Designing a nanobody against a VRR-NUC domain-containing protein

The target was a VRR-NUC domain-containing protein, possibly a single domain of it, and the binder was a 120-residue nanobody.

Target sequence: MTAEAKIQNDIRVAVSQHGCTIIRTNSGRVKTTDGRIFIAGPPPGWPDLTGFRHRDGKLILIEVKTPTGRLRHDQEQFKAFIESKPVLYGVARSVEDALKIIEGD

Starting nanobody sequence: QVQLQESGGGLVQAGGSLRLSCAASGRTISDYVVAWFRQTPGKEREFVAAIDMNGFNTLYADSVKGRLTISRGNAKNTVSLQMNVLKPDDTAVYYCAAVDTDDSTEFQYWGQGTQVTVSS

Backbone model:
Amino acid sequence: MTAEAKIQNDIRVAVSQHGCTIIRTNSGRVKTTDGRIFIAGPPPGWPDLTGFRHRDGKLILIEVKTPTGRLRHDQEQFKAFIESKPVLYGVARSVEDALKIIEGD
Amino acid sequence: QVQLQESGGGLVQAGGSLRLSCAASGRTISDYVVAWFRQTPGKEREFVAAIDMNGFNTLYADSVKGRLTISRGNAKNTVSLQMNVLKPDDTAVYYCAAVDTDDSTEFQYWGQGTQVTVSS
């Protein structure tokens, strides 16, 4: 399990314990034996975690990074698009970051 | 880690159908990209079909398009392969495989295989 995957799992557990429902929606790539690449998940740039807050139904979108990880170009484009929408969006590098995101309005 | 077990193989006449099932234990199968591969003696494993974690995306080998369907059974922690209009060329051992794409770009976990034999 990579460091990022561990952080993602810890965030899923903690957020679920704080009045939210959240699932993995990260994109991924895997090779097939015929030389093709299967692209899993939502379109590139969509955040790793998607869910909603129970008390008001607000959409939660969390991009997970290691402490030193940077957003890719497609993730930056998604961020620029989504920041103006009435949703709980953020980049989390820890459980603490994620809890701040779900506490927003 | 996740453990995979295939079932549903057997002998069937050409033109017939079989439904293969891949059961997961130890972890929930919805955390993984799942694929079916097949292998005949003396040949390399051949990709058959894949489905992503939520079932939004699927991919099929050209040789099976229109005849095989991969699907998820979330309530039973399974992934299935519906095989229709079977041909003798479909005879093989079929393997279920899984990968957490946060960990790898290659399939990590494999079942033991189930034999499918299509007679003419």
């Amino acid at each position: 399990m990579t460091a990022e995957a561990k952080i993602q799992n810890d965030i899923r557990v903690a957020v679920s314990q704080h009045g939210c429902t959240i699932i993995r929606t990260n994109s991924g790539r895997v090779k097939t034996t015929d030389g093709r690449i299967f692209i899993a998940g939502p379109p590139p740039g969509w955040p790793d975690l998607t869910g909603f807050r129970h008390r008001d139904g607000k959409l939660i979108l969390i991009e997970v990074k290691t402490p030193t990880g940077r957003l890719r170009h497609d993730q930056e484009q998604f961020k620029a698009f989504i920041e103006s929408k009435p949703v709980l969006y953020g980049v989390a590098r820890s459980v603490e970051d994620a809890l701040k995101i779900i506490e927003g309005d | 880690q996740v453990q995979l077990q295939e079932s549903g193989g057997g002998l069937v006449q050409a033109g017939g159908s079989l439904r293969l099932s891949c059961a997961a234990s130890g972890r929930t199968i919805s955390d993984y990209v799942v694929a079916w591969f097949r292998q005949t003696p003396g040949k390399e494993r051949e990709f058959v079909a894949a489905i992503d974690m939520n079932g939004f995306n699927t991919l099929y080998a050209d040789s099976v398009k229109g005849r095989l369907t991969i699907s998820r059974g979330n309530a039973k922690n399974t992934v299935s392969l519906q095989m229709n209009v079977l041909k003798p060329d479909d005879t093989a051992v079929y393997y279920c495989a899984a990968v957490d794409t946060d960990d790898s770009t290659e399939f990590q976990y494999w079942g033991q295989g189930t034999q499918v034999t299509v007679s003419s």

Residues are numbered sequentially along each chain, without an antibody numbering scheme. The site on the target took in the N-terminus, a helical face running from Glu4 to Arg12, and the strands and loops from Ile23 to Pro42. It offered charged side chains such as Glu4, Arg12, Arg24 and Arg29 alongside nonpolar ones such as Val30 and Phe38. The nanobody met it with all three CDR loops and part of its framework.

Every structure and binding outcome described here was computed, and none was measured. Each trial mutated the current lead, at first the starting nanobody, and was judged against it.

1. With Glu106Tyr, the binder was predicted to bind the target less tightly. Glu106, in CDR3, had only grazed the target's Val30 and Lys31, and the tyrosine variant could not be placed on the target with confidence. Such marginal contacts did not explain the loss. The starting nanobody remained the current lead.

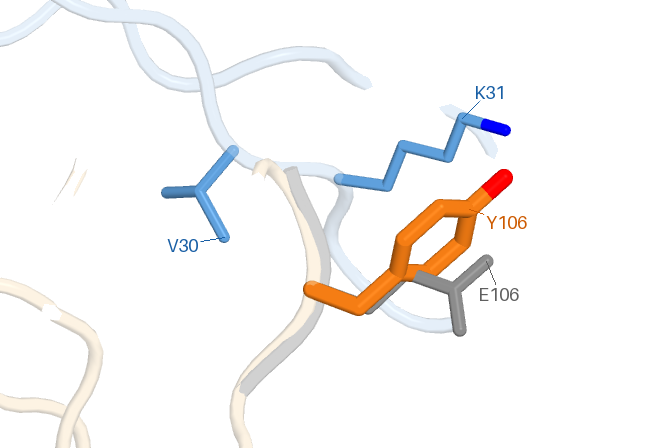
Glu106Tyr, laid onto the earlier design's pose near target Val30 and Lys31, with the old side chain gray, the new one orange and target residues blue. Each close-up shows one of several predicted models, with close polar atoms joined by dashes; some don't hold up in repeat predictions, and the text doesn't count them.

2. Following Asp102Val, the modelled binding was stronger. This CDR3 position gave up a salt bridge with the target's Arg24 and instead packed against its Glu4, Ala5 and Asn26. The binder's Asp103 also gained a hydrogen bond and packing with target Thr2, and its Val33 reached target Val30. A small nonpolar side chain probably suited this spot beside Glu4 better than an acid did. The variant became the current lead.

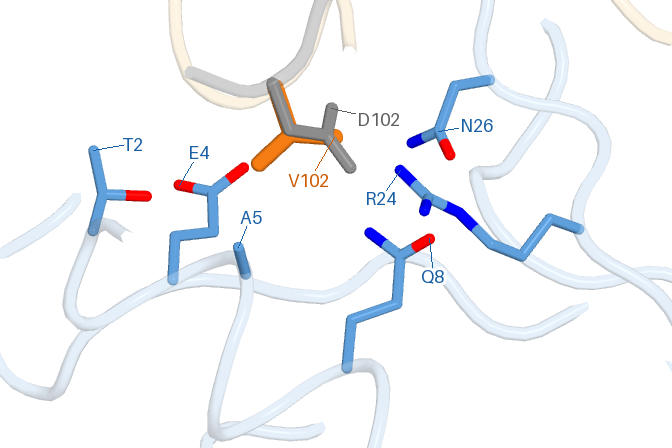
Asp102Val with target Thr2, Glu4, Ala5, Gln8, Arg24 and Asn26.

3. The Asp100Tyr variant performed far worse than the current lead in the prediction. Asp100, in CDR3, had formed a salt bridge with the target's Arg24, and with tyrosine no reliable binding arrangement emerged. The lost charge, the added bulk or both may have been responsible. Asp100 was kept.

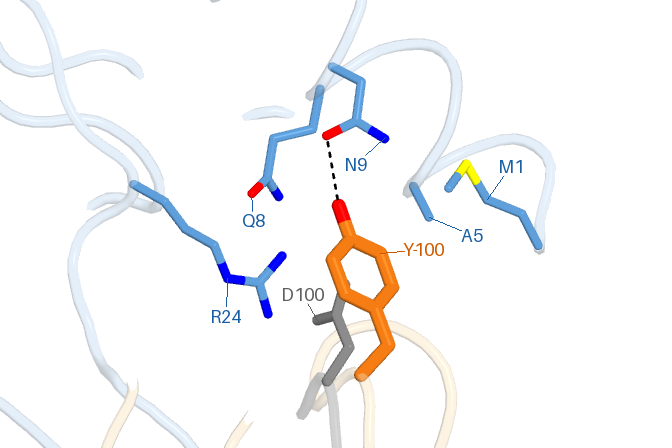
Asp100Tyr with target Met1, Ala5, Gln8, Asn9 and Arg24.

4. When Gly55Ala was put into the binder, predicted affinity rose. Neither residue made lasting contact with the target from this CDR2 position, but the neighboring Asn54 gained a hydrogen bond to the backbone of target Arg24. Alanine allows fewer backbone conformations than glycine, so it may have steadied the loop in a useful shape. The mutation was carried forward.

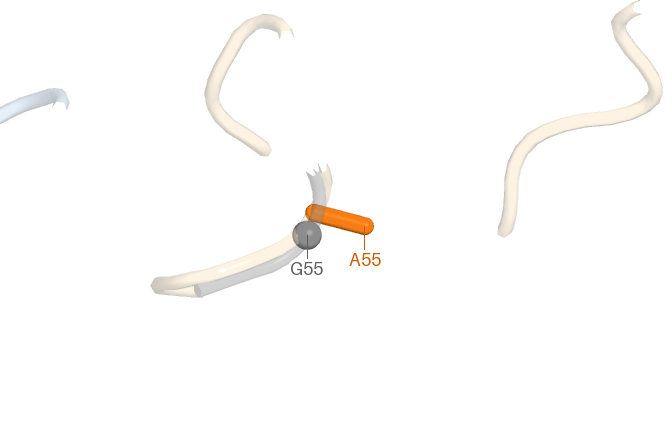
Gly55Ala, with no target residue close enough to be drawn.

5. In silico, Asp31Phe lowered affinity sharply. The binder's Asp31, in CDR1, had formed a salt bridge with Arg12 on the target's helix, and the phenylalanine variant had no well-defined position on the target. A large uncharged ring could not replace that ion pair, which was the likely cause. The mutation was discarded.

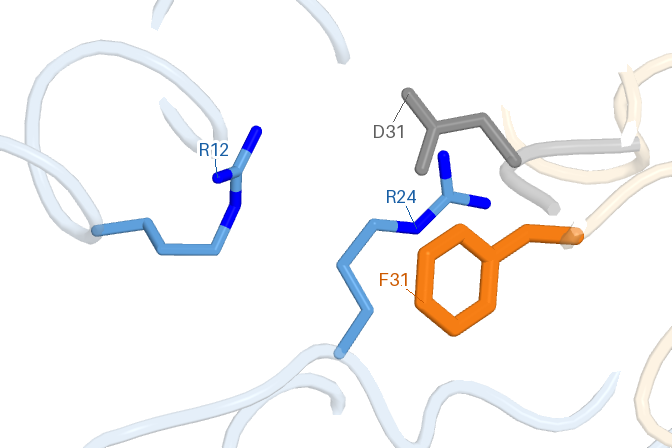
Asp31Phe with target Arg12 and Arg24.

6. The Ile51Trp variant was predicted to associate with the target far less readily. Ile51, in CDR2, had only brushed the target's Phe38, and the modelled complex became uncertain with tryptophan. So slight a contact did not account for the result. This position usually points into a nanobody's core, where a bulky ring might have distorted the loop. Ile51 stayed.

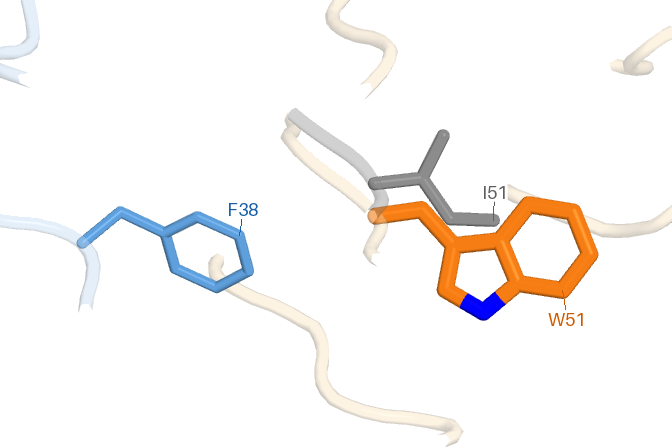
Ile51Trp with target Phe38.

7. With Thr101Ile/Thr105Glu, both in CDR3, the binder appeared in the model to bind more tightly. Thr101 had rested on the target's Gly28, whereas isoleucine covered Asn26 and Ser27 as well. Glu105 kept the threonine's backbone-to-backbone hydrogen bond with target Lys31 and added packing and a salt bridge with Arg29, while the binder's Glu106 lost its touch on Lys31. Broader packing and a matched charge were both plausible gains, but their shares could not be separated. Both mutations entered the current lead.

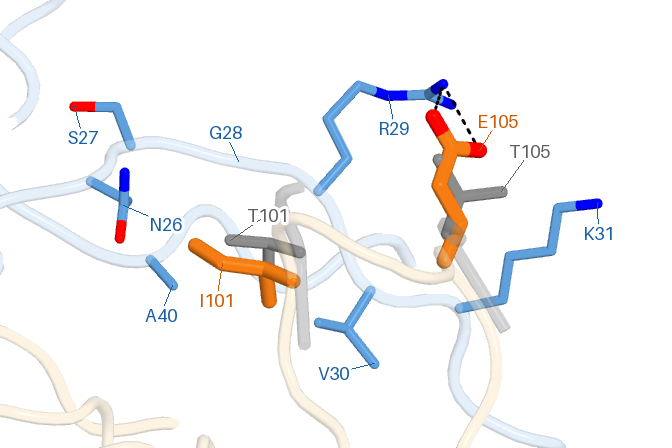
Thr101Ile/Thr105Glu with the target stretch from Asn26 to Lys31, and Ala40.

8. Following Met53Glu, the binder was computed to bind much more strongly. In the current lead, this CDR2 methionine had barely reached the target's Asn26. Glutamate formed a salt bridge with target Arg24, and the binder's Asp31 gained packing and a backbone hydrogen bond with the same residue. An underused side chain had become a charge partner, apparently drawing CDR1 in with it. This variant took over as the current lead.

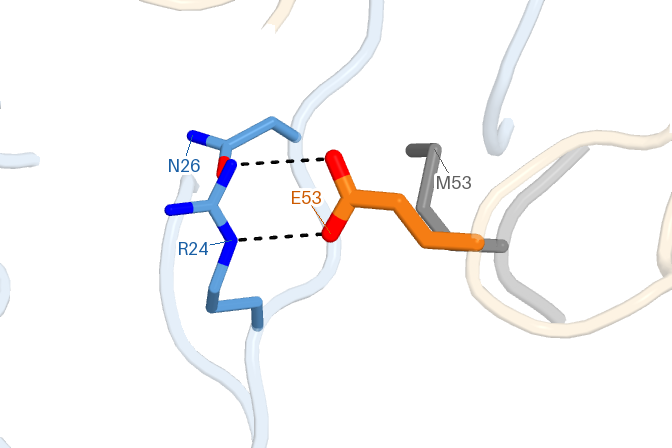
Met53Glu with target Arg24 and Asn26.

9. Against the target, the Phe56Asn/Asp103His variant was predicted to perform far worse. Phe56, in CDR2, had lain on the target's Gly41 and Pro42, and Asp103, in CDR3, had packed and hydrogen-bonded with its Thr2. The double mutant gave no dependable complex. Losing the ring against proline or the carboxylate at Thr2 could each have hurt, and neither was tested alone. Both mutations were dropped.

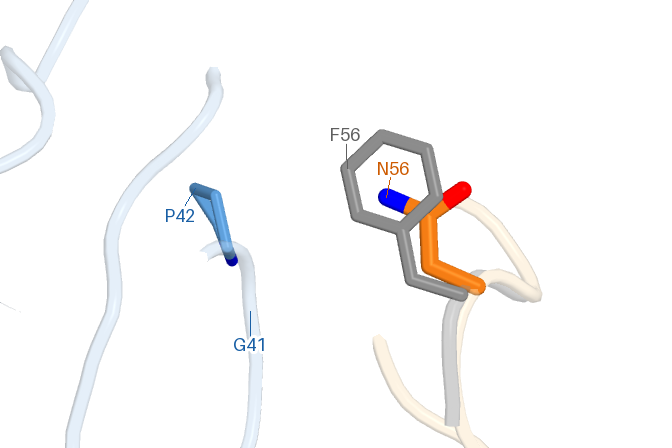
Phe56Asn, laid onto the earlier design's pose, with target Gly41 and Pro42.

10. When Leu59Val was introduced, computed affinity fell. Both side chains packed on the target's Phe38 from CDR2, and the framework residue Phe47 even gained contact with target Arg36. The contacts therefore showed no clear cause, though the shorter, beta-branched valine may have fitted the ring less well. Leu59 was retained.

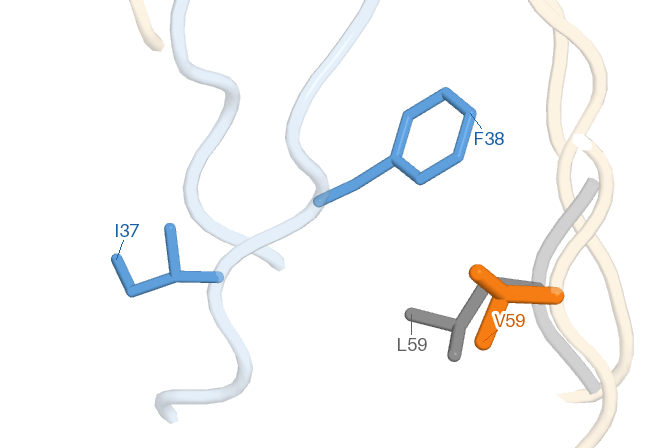
Leu59Val with target Ile37 and Phe38.

11. In silico, Leu59Ile/Glu106Tyr reduced affinity. Isoleucine still packed on the target's Phe38, and Tyr106 now lay against its Lys31, which glutamate had hardly touched. The binder's Phe37 and Phe47 gained contacts with target Thr32 and Arg36, respectively, and Glu105 formed a salt bridge with Lys31. Added contacts thus did not guarantee a better design. The result agreed with trials 1 and 10 but could not be assigned to either mutation, and neither was kept.

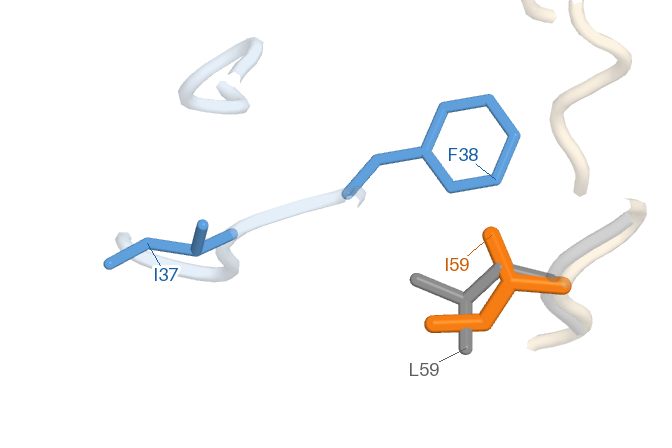
Leu59Ile with target Ile37 and Phe38.

12. The Val99Tyr variant was expected to associate far less readily than the current lead. Tyrosine packed on the target's Val30 as valine had, but the binder's Glu105 lost its backbone hydrogen bond with target Lys31. Meanwhile Val102 gained a backbone hydrogen bond to target Thr2, and Asp103 touched Ala5. The larger ring seemed to have shifted CDR3 away from its pairing with the target's strand. Val99 stayed.

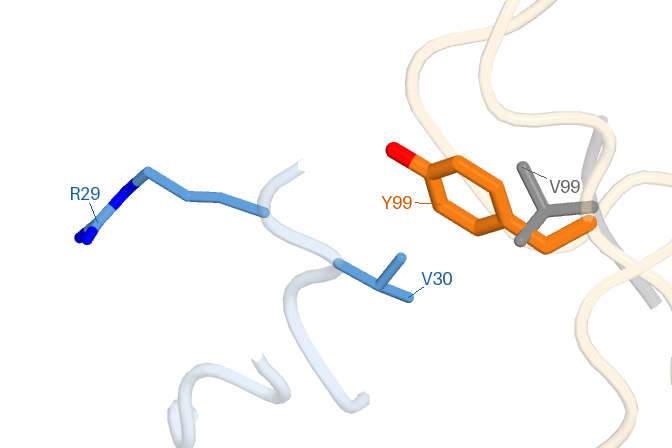
Val99Tyr with target Arg29 and Val30.

13. With Phe107Ser, predicted binding was far weaker. Phe107, at the end of CDR3, had also packed on the target's Val30, and the serine variant could not be positioned reliably. A small polar side chain presumably left that nonpolar surface poorly covered, and may have given the loop less support. The current lead was unchanged.

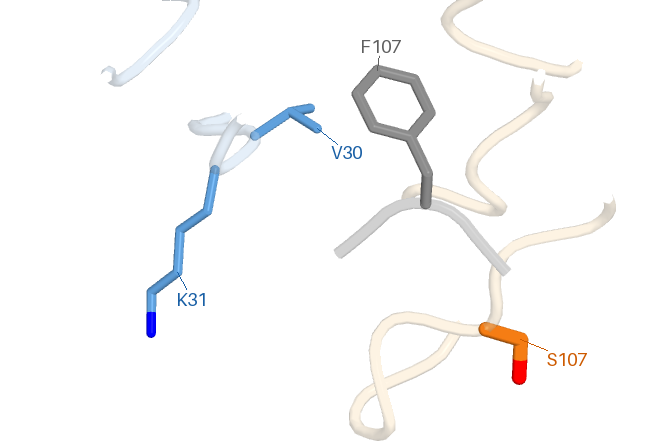
Phe107Ser, laid onto the earlier design's pose, with target Val30 and Lys31.

14. Following Val102Glu, the binder bound far more weakly in the model. Valine had packed on the target's Glu4, Ala5 and Asn26. Glutamate kept the Asn26 packing and hydrogen-bonded to Gln8 and Asn26, but brought its charge close to the target's Glu4 and Asp48. Repulsion probably outweighed these bonds and a new backbone hydrogen bond between framework Arg45 and target Thr33. As in trial 2, valine was preferred to an acid here, and it was kept.

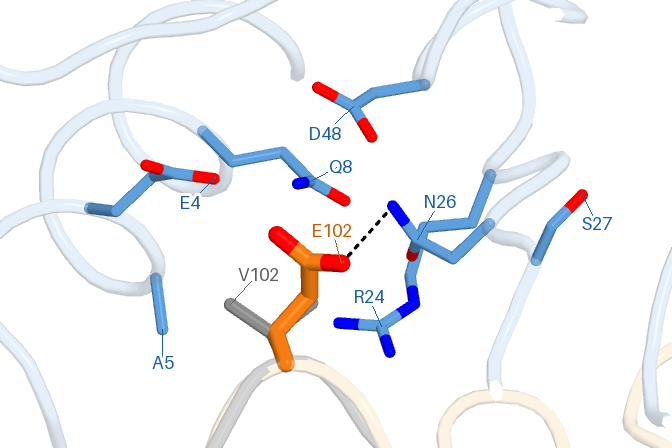
Val102Glu with target Glu4, Ala5, Gln8, Arg24, Asn26, Ser27 and Asp48.

15. The Asn57Val variant was predicted to perform worse than the current lead. Asn57, in CDR2, had both packed on the target's Phe38 and hydrogen-bonded to the backbone of Gly41. Valine preserved only the packing, and the binder's Phe56 slipped off Gly41, although Phe47 gained contact with target Arg36. The amide had probably helped pin CDR2 to this target loop. Asn57 was retained.

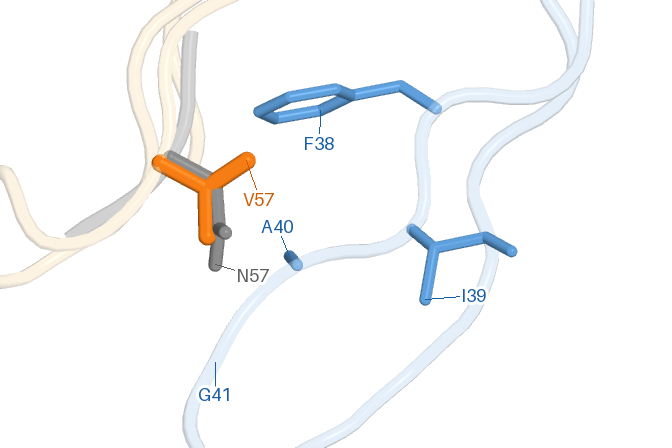
Asn57Val with target Phe38, Ile39, Ala40 and Gly41.

16. When Glu53Gln/Glu105Thr was put into the binder, modelled affinity fell. Gln53 lost the salt bridge and only skimmed the target's Arg24, Asn26 and Ala40, while the binder's Asp31 lost its backbone hydrogen bond to Arg24. Thr105 kept the backbone bond with target Lys31 but no longer packed on Arg29. This fitted the value of charge at position 53 suggested by trial 8, though either mutation could have contributed. Both glutamates stayed.

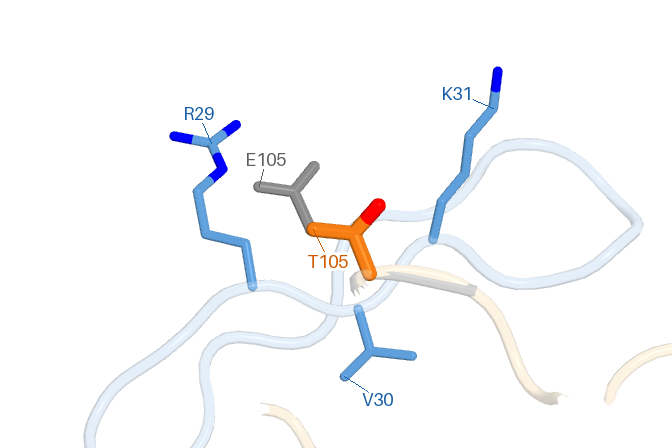
Glu105Thr with target Arg29, Val30 and Lys31.

17. In silico, Arg27Ser/Ile101Arg lowered affinity greatly. The binder's Arg27, in CDR1, had sat near the like-charged target Arg24, and serine made no lasting contact. Where isoleucine had packed from target Asn26 to Gly28, Arg101 hydrogen-bonded to the backbones of Asn26 and Ser27 and extended to Val30 and Ala40. The binder's Phe37, Phe47 and Phe107 gained packing, but Glu53 and Asp31 lost their salt bridge and backbone bond, respectively, with Arg24, and Val102 left target Glu4. The long, positive Arg101 may have disturbed this network, though the two mutations were not separated. Neither was adopted.

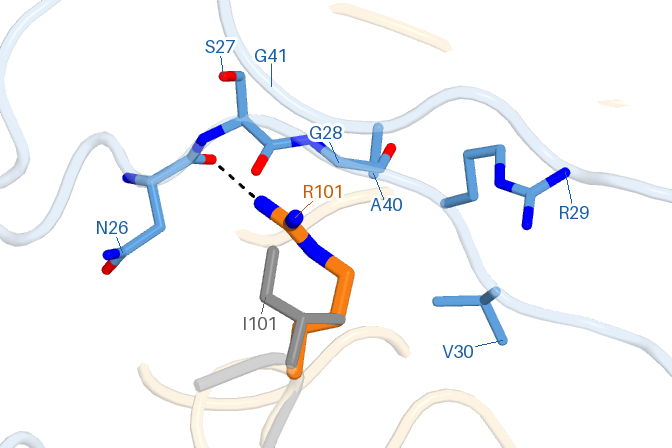
Ile101Arg with the target stretch from Asn26 to Val30, plus Ala40 and Gly41.

The best design overall came from trial 8 and carried Met53Glu/Gly55Ala/Thr101Ile/Asp102Val/Thr105Glu. It was predicted to bind far better than the starting nanobody, with a confidently modelled interface.

Final nanobody sequence: QVQLQESGGGLVQAGGSLRLSCAASGRTISDYVVAWFRQTPGKEREFVAAIDENAFNTLYADSVKGRLTISRGNAKNTVSLQMNVLKPDDTAVYYCAAVDIVDSEEFQYWGQGTQVTVSS

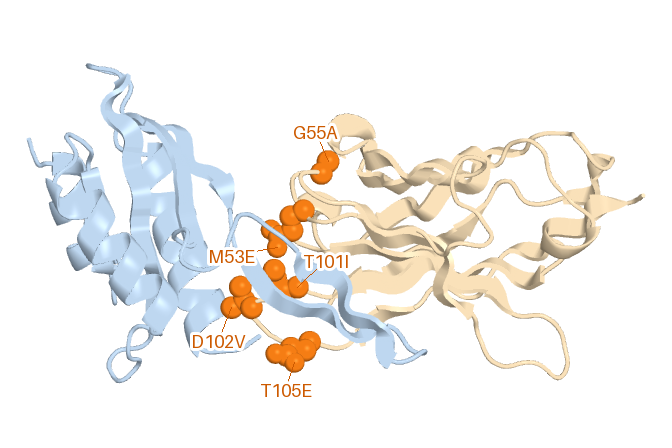
The whole final complex, with the target pale blue, the binder pale orange and the side chains that differ from the start as orange spheres.

The predictions favored acidic binder residues facing the target's arginines: Asp31 at Arg12, and Glu53 and Asp100 at Arg24. Acidity was not welcome everywhere, since position 102, beside the target's Glu4, did best with a small nonpolar valine.

They also favored well-fitted nonpolar packing, with the binder's Val99 and Phe107 on target Val30 and its Leu59 on Phe38. In CDR2, polar Asn57 bonded to the target's backbone at Gly41, and Ala55 seemed to help by shaping the loop. With less certainty, because they were changed only in pairs, the predictions supported Ile101 along target Asn26 to Gly28, Glu105 against Arg29 with its backbone bonded to Lys31, Phe56 on Pro42 and Asp103 at Thr2.

The changes to avoid, on these predictions, were aromatic rings at binder positions 31, 51, 99, 100 and 106, an acid at 102, serine at 107, valine at 57, and beta-branched residues at 59. Extra contacts were a poor trade whenever the bonds to the target's Arg24 from positions 31 and 53, or the backbone pairing with its Lys31, were lost.